How does a small antibody domain hold on to a surface where exposed hydrophobic side chains lie among carboxylates and other polar groups? Covering the first kind risks stripping water from the second, and a buried polar group needs a new partner. That is the problem at this site on a helix-turn-helix domain protein from Clostridioides.

Here is the target: MENIKDESVLKTLREALGLNQSELANILKMTPSAISKIEKNGKPLSDRISSQLSKEFGVREEWLKNKEGKMFADSSDDDLVAEIAANIINSDDKFMKNVIIAFNKLTEDQRNFLINFMKELDK

Our starting binder is a nanobody: QVQLQESGGGLVQAGGSLRLSCAASGTTISDYPWGWYRQAPGKQREWVAGILRTGSTGYADFVKGRFTISRDNAKNTVFLQMNSLKPEDTAVYYCNRLGPLSDGGSIPWGKGTQVTVSS

Numbering runs sequentially along each chain and follows no antibody scheme. Every structure and every effect on binding that we discuss is a computed prediction, not a measurement. Each trial alters the current lead, initially this nanobody, and is compared with it.

We begin in CDR3, with methionine in place of Pro100, which is predicted to be neutral. Proline rests against the target's Ala16 and Phe72, whereas methionine only grazes them. That snug fit seems dispensable, but loosening it gains nothing, so proline stays.

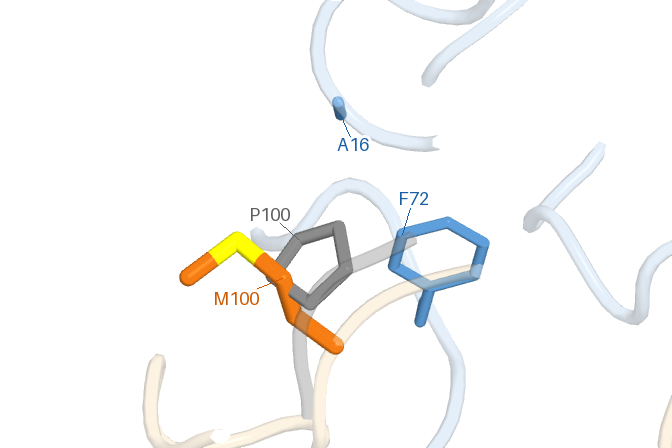
Methionine in place of Pro100 near the target's Ala16 and Phe72, with the old side chain gray, the new one orange and target residues blue, as in all close-ups. The close-ups each come from a single predicted structure, whose polar contacts are dashed; the text counts only contacts that most of the models share.

The next trial combines glutamate in place of Pro33, in CDR1, with arginine in place of Pro100, and is predicted to be strongly deleterious. The prolines lie against the target's Phe57 and its Ala16 and Phe72, respectively, while the variant has no reliable bound arrangement. Charges may be unwelcome on these nonpolar surfaces, though we cannot tell which substitution is responsible.

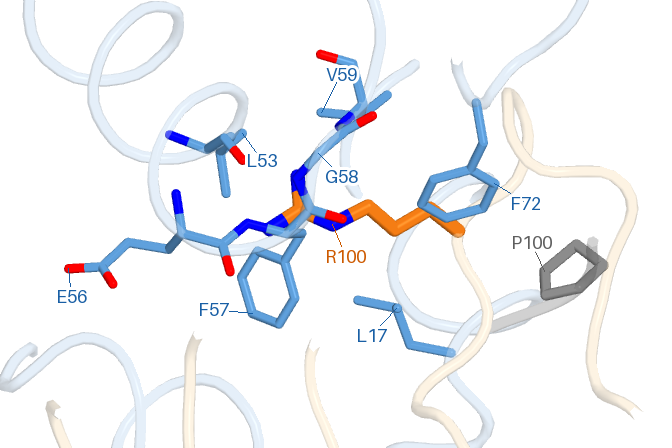
Arginine in place of Pro100, laid onto the earlier design's pose, with target residues including Leu17, Phe57 and Phe72.

Histidine in place of Leu98, in CDR3, is predicted to be tolerated, with no real change in rank. Leucine only brushes the target's Leu17, Ile27 and Phe57. Histidine hydrogen-bonds to the Leu17 backbone and leans on Leu19, but the binder's Pro100 loses its packing against target Ala16. Gain and loss may cancel, and we keep leucine.

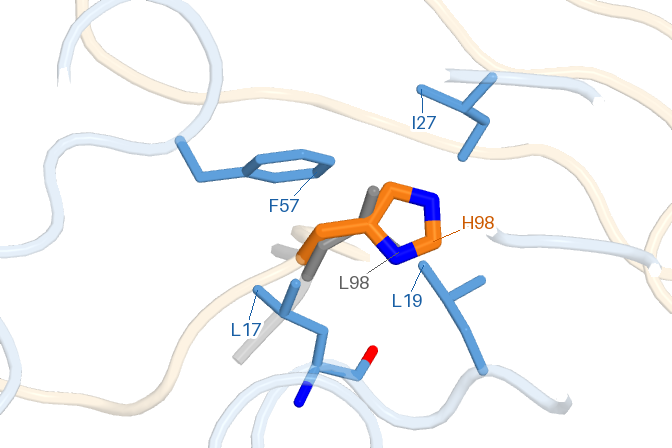
Histidine in place of Leu98, with the target's Leu17, Leu19, Ile27 and Phe57.

In CDR2, glutamine in place of Arg53 ranks far worse. Arginine hydrogen-bonds to the backbone of target Ser54, pairs backbone to backbone with Glu56, and lies along Glu56, Phe57 and Gly58. With glutamine, the complex cannot be modelled with confidence. Presumably the shorter, neutral side chain cannot match arginine's reach.

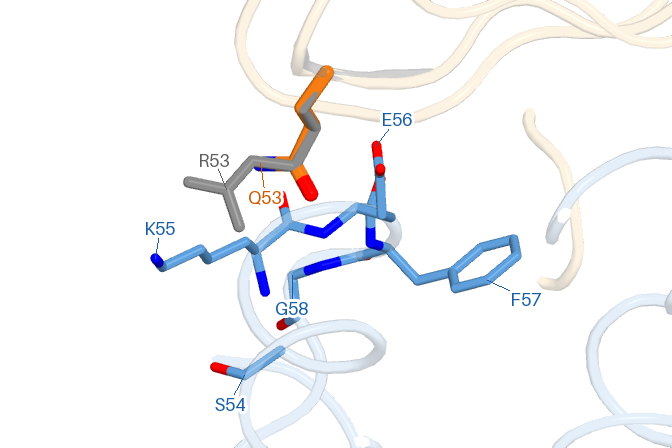
Glutamine in place of Arg53, laid onto the earlier design's pose, with the target's Ser54 through Gly58.

Phenylalanine in place of Thr28, in CDR1, together with isoleucine in place of Thr57, in CDR2, is computed to be unfavorable. Thr28 hydrogen-bonds to target Asp79 through both side chain and backbone, and Thr57 bonds through its backbone to target Lys29. The variant's placement is uncertain. Losing a hydroxyl beside a carboxylate could be costly, but the two effects cannot be separated.

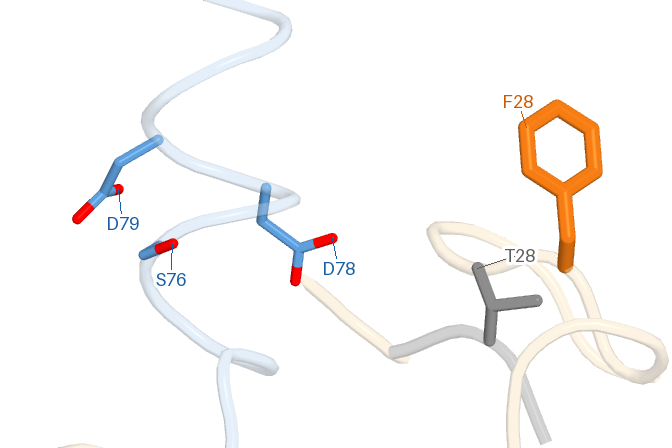
Phenylalanine in place of Thr28, with the target's Ser76, Asp78 and Asp79.

Histidine in place of Thr27, in CDR1, is predicted to be beneficial. Threonine makes only glancing contact with target Asp79, and histidine touches both Asp79 and Ala82 just as lightly. A larger polar ring may suit this acidic edge, though such faint contacts hardly explain the gain. This design becomes the current lead.

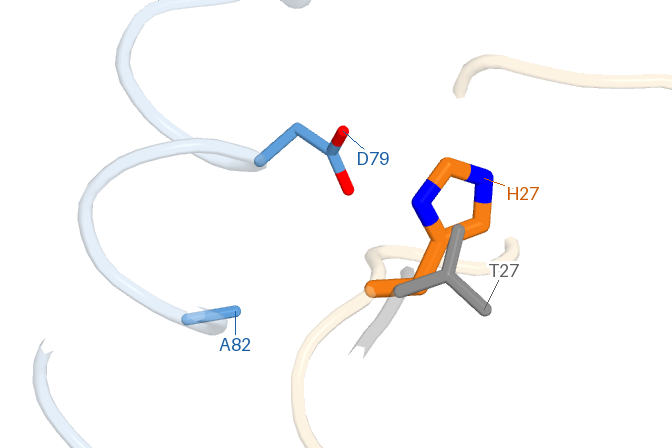
Histidine in place of Thr27, with the target's Asp79 and Ala82.

Back in CDR2, glutamate in place of the binder's Gly58 is predicted to diminish binding sharply. Glycine sits just within reach of the target's Asn26, Ile27 and Lys29, and with glutamate no convincing complex emerges. There may be too little room for a side chain, even one that could pair with the lysine.

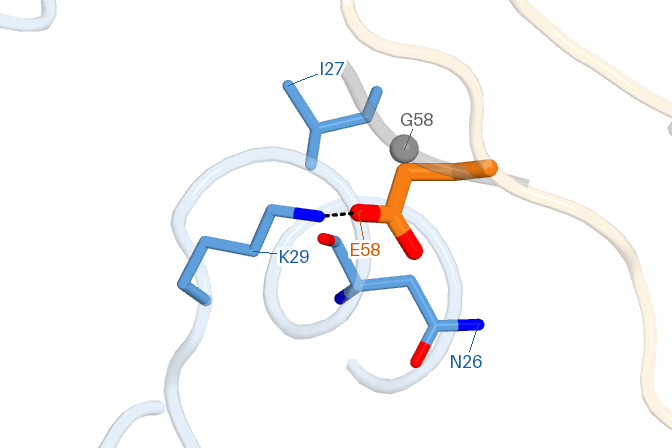
Glutamate in place of the binder's Gly58, with the target's Asn26, Ile27 and Lys29.

Isoleucine in place of Ser102, in CDR3, ranks much worse. In the current lead, serine nestles against the target's Phe72 and Asp74. Isoleucine keeps Asp74 but trades Phe72 for Ser75. A branched hydrocarbon is probably a poor neighbor for this polar loop, since it covers a carboxylate without offering a hydrogen bond.

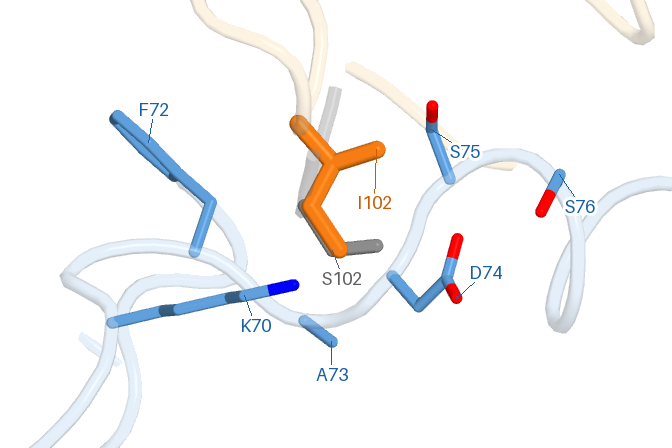
Isoleucine in place of Ser102, with the target's Lys70 and Phe72 through Ser76.

With isoleucine in place of Leu52, in CDR2, the change is predicted to be severely damaging. Leucine fits against the target's Ile27, Glu56 and Phe57, yet its isomer yields no dependable binding geometry. The two are similarly hydrophobic, so shape is the likely issue: isoleucine branches right next to the backbone.

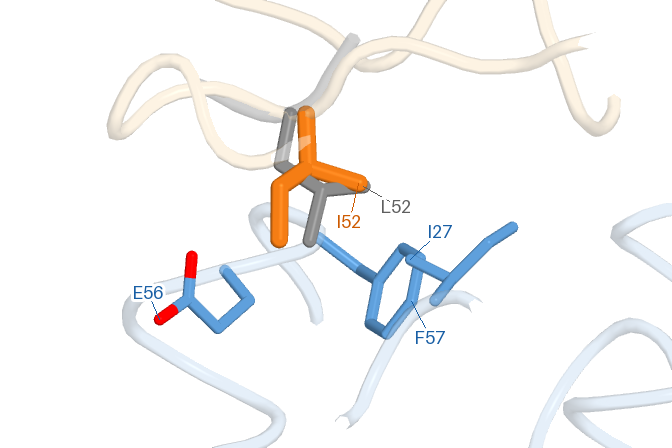
Isoleucine in place of Leu52, with the target's Ile27, Glu56 and Phe57.

Next door, leucine in place of Ile51 is computed to be unfavorable. Isoleucine scarcely reaches target Ile27, and leucine makes no lasting contact with the target. So small a difference explains little, and the cost may lie in how CDR2 is supported. We keep isoleucine.

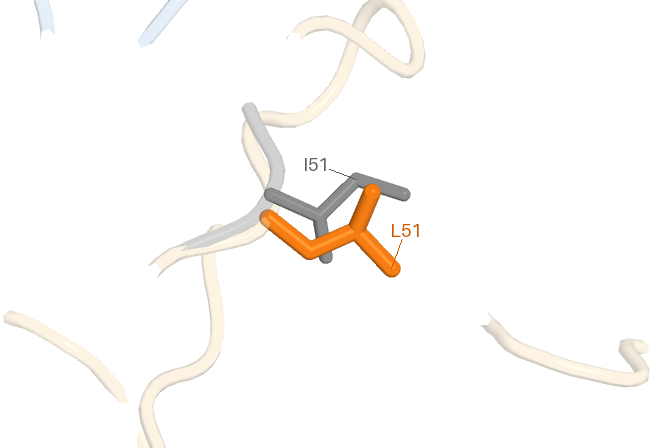
Leucine in place of Ile51, with no target residue close enough to be drawn.

Asparagine in place of Thr28, paired with valine in place of Arg97 in CDR3, is predicted to be highly deleterious. Here Thr28 sits against the target's Asp78 and Asp79, with a backbone hydrogen bond to the latter, while Arg97 has no persistent target contact. The variant finds no trustworthy pose. Either a disturbed CDR1 contact or a lost structural role for arginine could account for that.

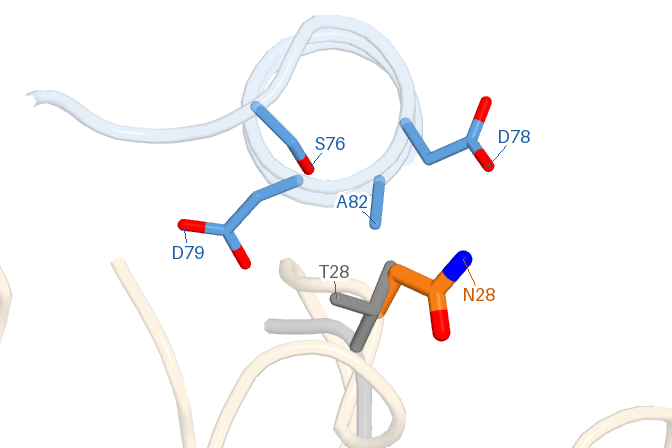
Asparagine in place of Thr28, laid onto the earlier design's pose, with the target's Ser76, Asp78, Asp79 and Ala82.

Serine in place of Leu52 is predicted to boost binding. It gives up leucine's contacts with the target's Ile27 and Phe57, but stays against Glu56 and now hydrogen-bonds to it. Elsewhere, the binder's Ser56 gains a bond to the backbone of target Ile27, and its Asp61 loses one to target Asn26. Recalling isoleucine, we can infer that this position accepts leucine's shape but prefers a small donor for the carboxylate. Serine joins His27 in the current lead.

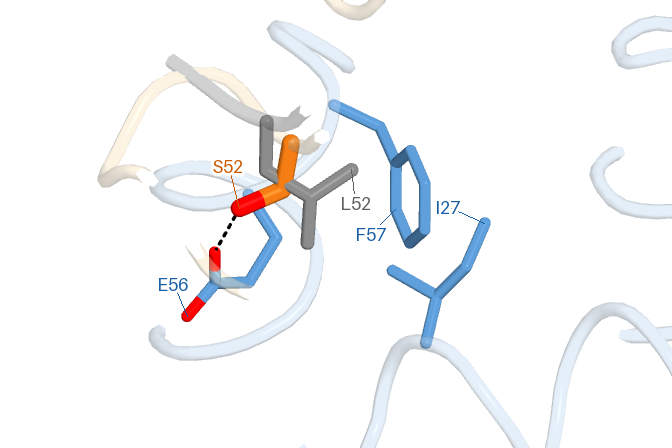
Serine in place of Leu52, with the target's Ile27, Glu56 and Phe57.

Methionine in place of the binder's Ser56, also in CDR2, is predicted to be neutral. The hydrogen bond to the backbone of target Ile27 gives way to packing against the target's Leu28 and Glu56, while the binder's Ser102 picks up a bond to target Ser75. It looks like an even exchange, and serine remains.

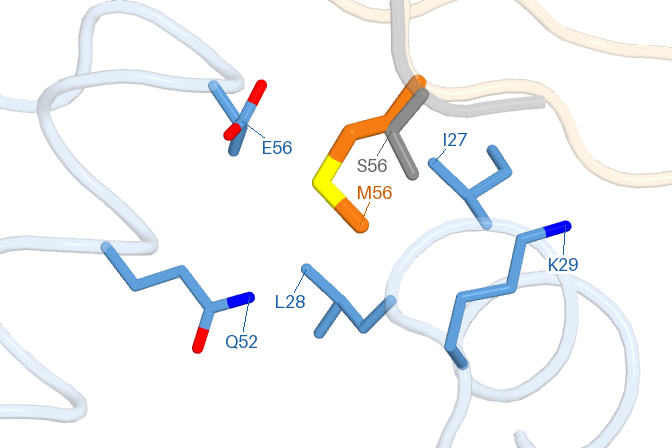
Methionine in place of Ser56, with target residues including Ile27, Leu28 and Glu56.

Phenylalanine in place of the binder's Gly58 ranks far worse. Glycine lies lightly against the target's Asn26 and Ile27, and the aromatic variant cannot be placed on the target with any certainty. Since an acid and a nonpolar ring both fare badly here, lack of space, or a need for glycine's backbone freedom, is a likelier reason than charge.

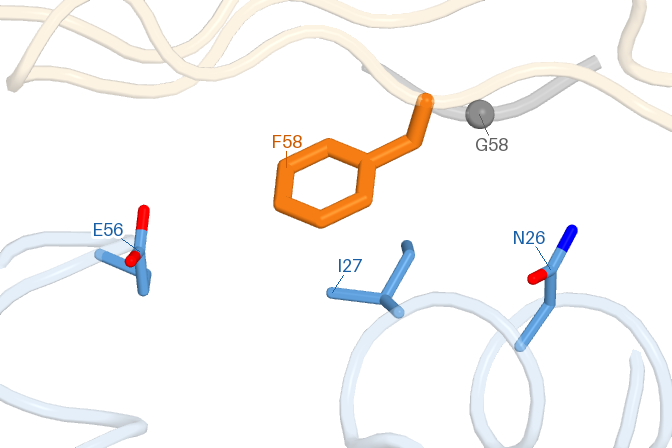
Phenylalanine in place of the binder's Gly58, with the target's Asn26, Ile27 and Glu56.

Histidine in place of Tyr32, in CDR1, along with phenylalanine in place of Tyr59, in CDR2, is predicted to be advantageous. Like the tyrosine before it, His32 packs against target Asp79 and hydrogen-bonds to it. Phe59 preserves the bond to target Asn26, which comes from the backbone and needs no hydroxyl. The unchanged contacts do not explain the gain, and neither substitution can be credited alone. Both are carried forward.

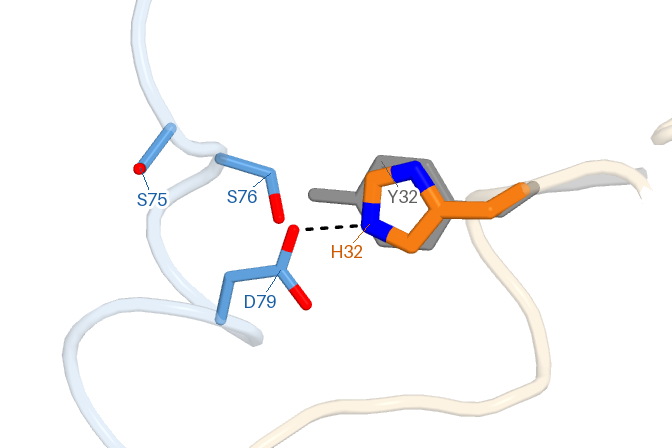
Histidine in place of Tyr32, with the target's Ser75, Ser76 and Asp79.

That gives us the best design overall, carrying His27, His32, Ser52 and Phe59. It ranks far better than the start, although its predicted interface is only moderately confident.

Its sequence is: QVQLQESGGGLVQAGGSLRLSCAASGHTISDHPWGWYRQAPGKQREWVAGISRTGSTGFADFVKGRFTISRDNAKNTVFLQMNSLKPEDTAVYYCNRLGPLSDGGSIPWGKGTQVTVSS

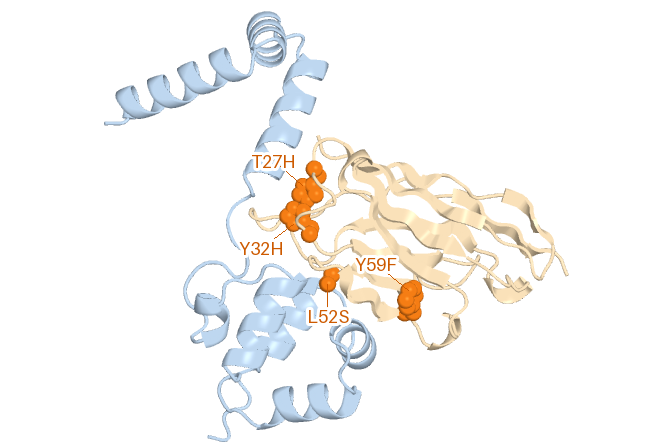
The whole final complex, with the target pale blue, the binder pale orange and the side chains that differ from the start as orange spheres.

So what does this target want? The predictions favor a CDR2 that surrounds the target's Glu56 with small hydrogen-bond donors, Ser52 and Thr54, while Arg53 reaches along the neighboring backbone. They favor glycine at binder position 58, between residues whose backbones bond to the target's Lys29 and Asn26. In CDR1, polar Thr28 and His32 meet the target's Asp79, with His27 at the edge, and in CDR3 a small hydroxyl at 102 suits the target's loop at Asp74 and Ser75.

The nonpolar contacts come from the binder's Pro33, Pro100 and framework Trp47, the last covering the target's Leu19 and Ile27, although neither Pro33 nor Trp47 is tested alone. Binder positions 56, 98 and 100 each allow some variation. The predictions argue against isoleucine at 52 or 102, leucine at 51, glutamine at 53, bulk at 58, and charging both prolines at once. Above all, they favor compact polar partners for this target's carboxylates.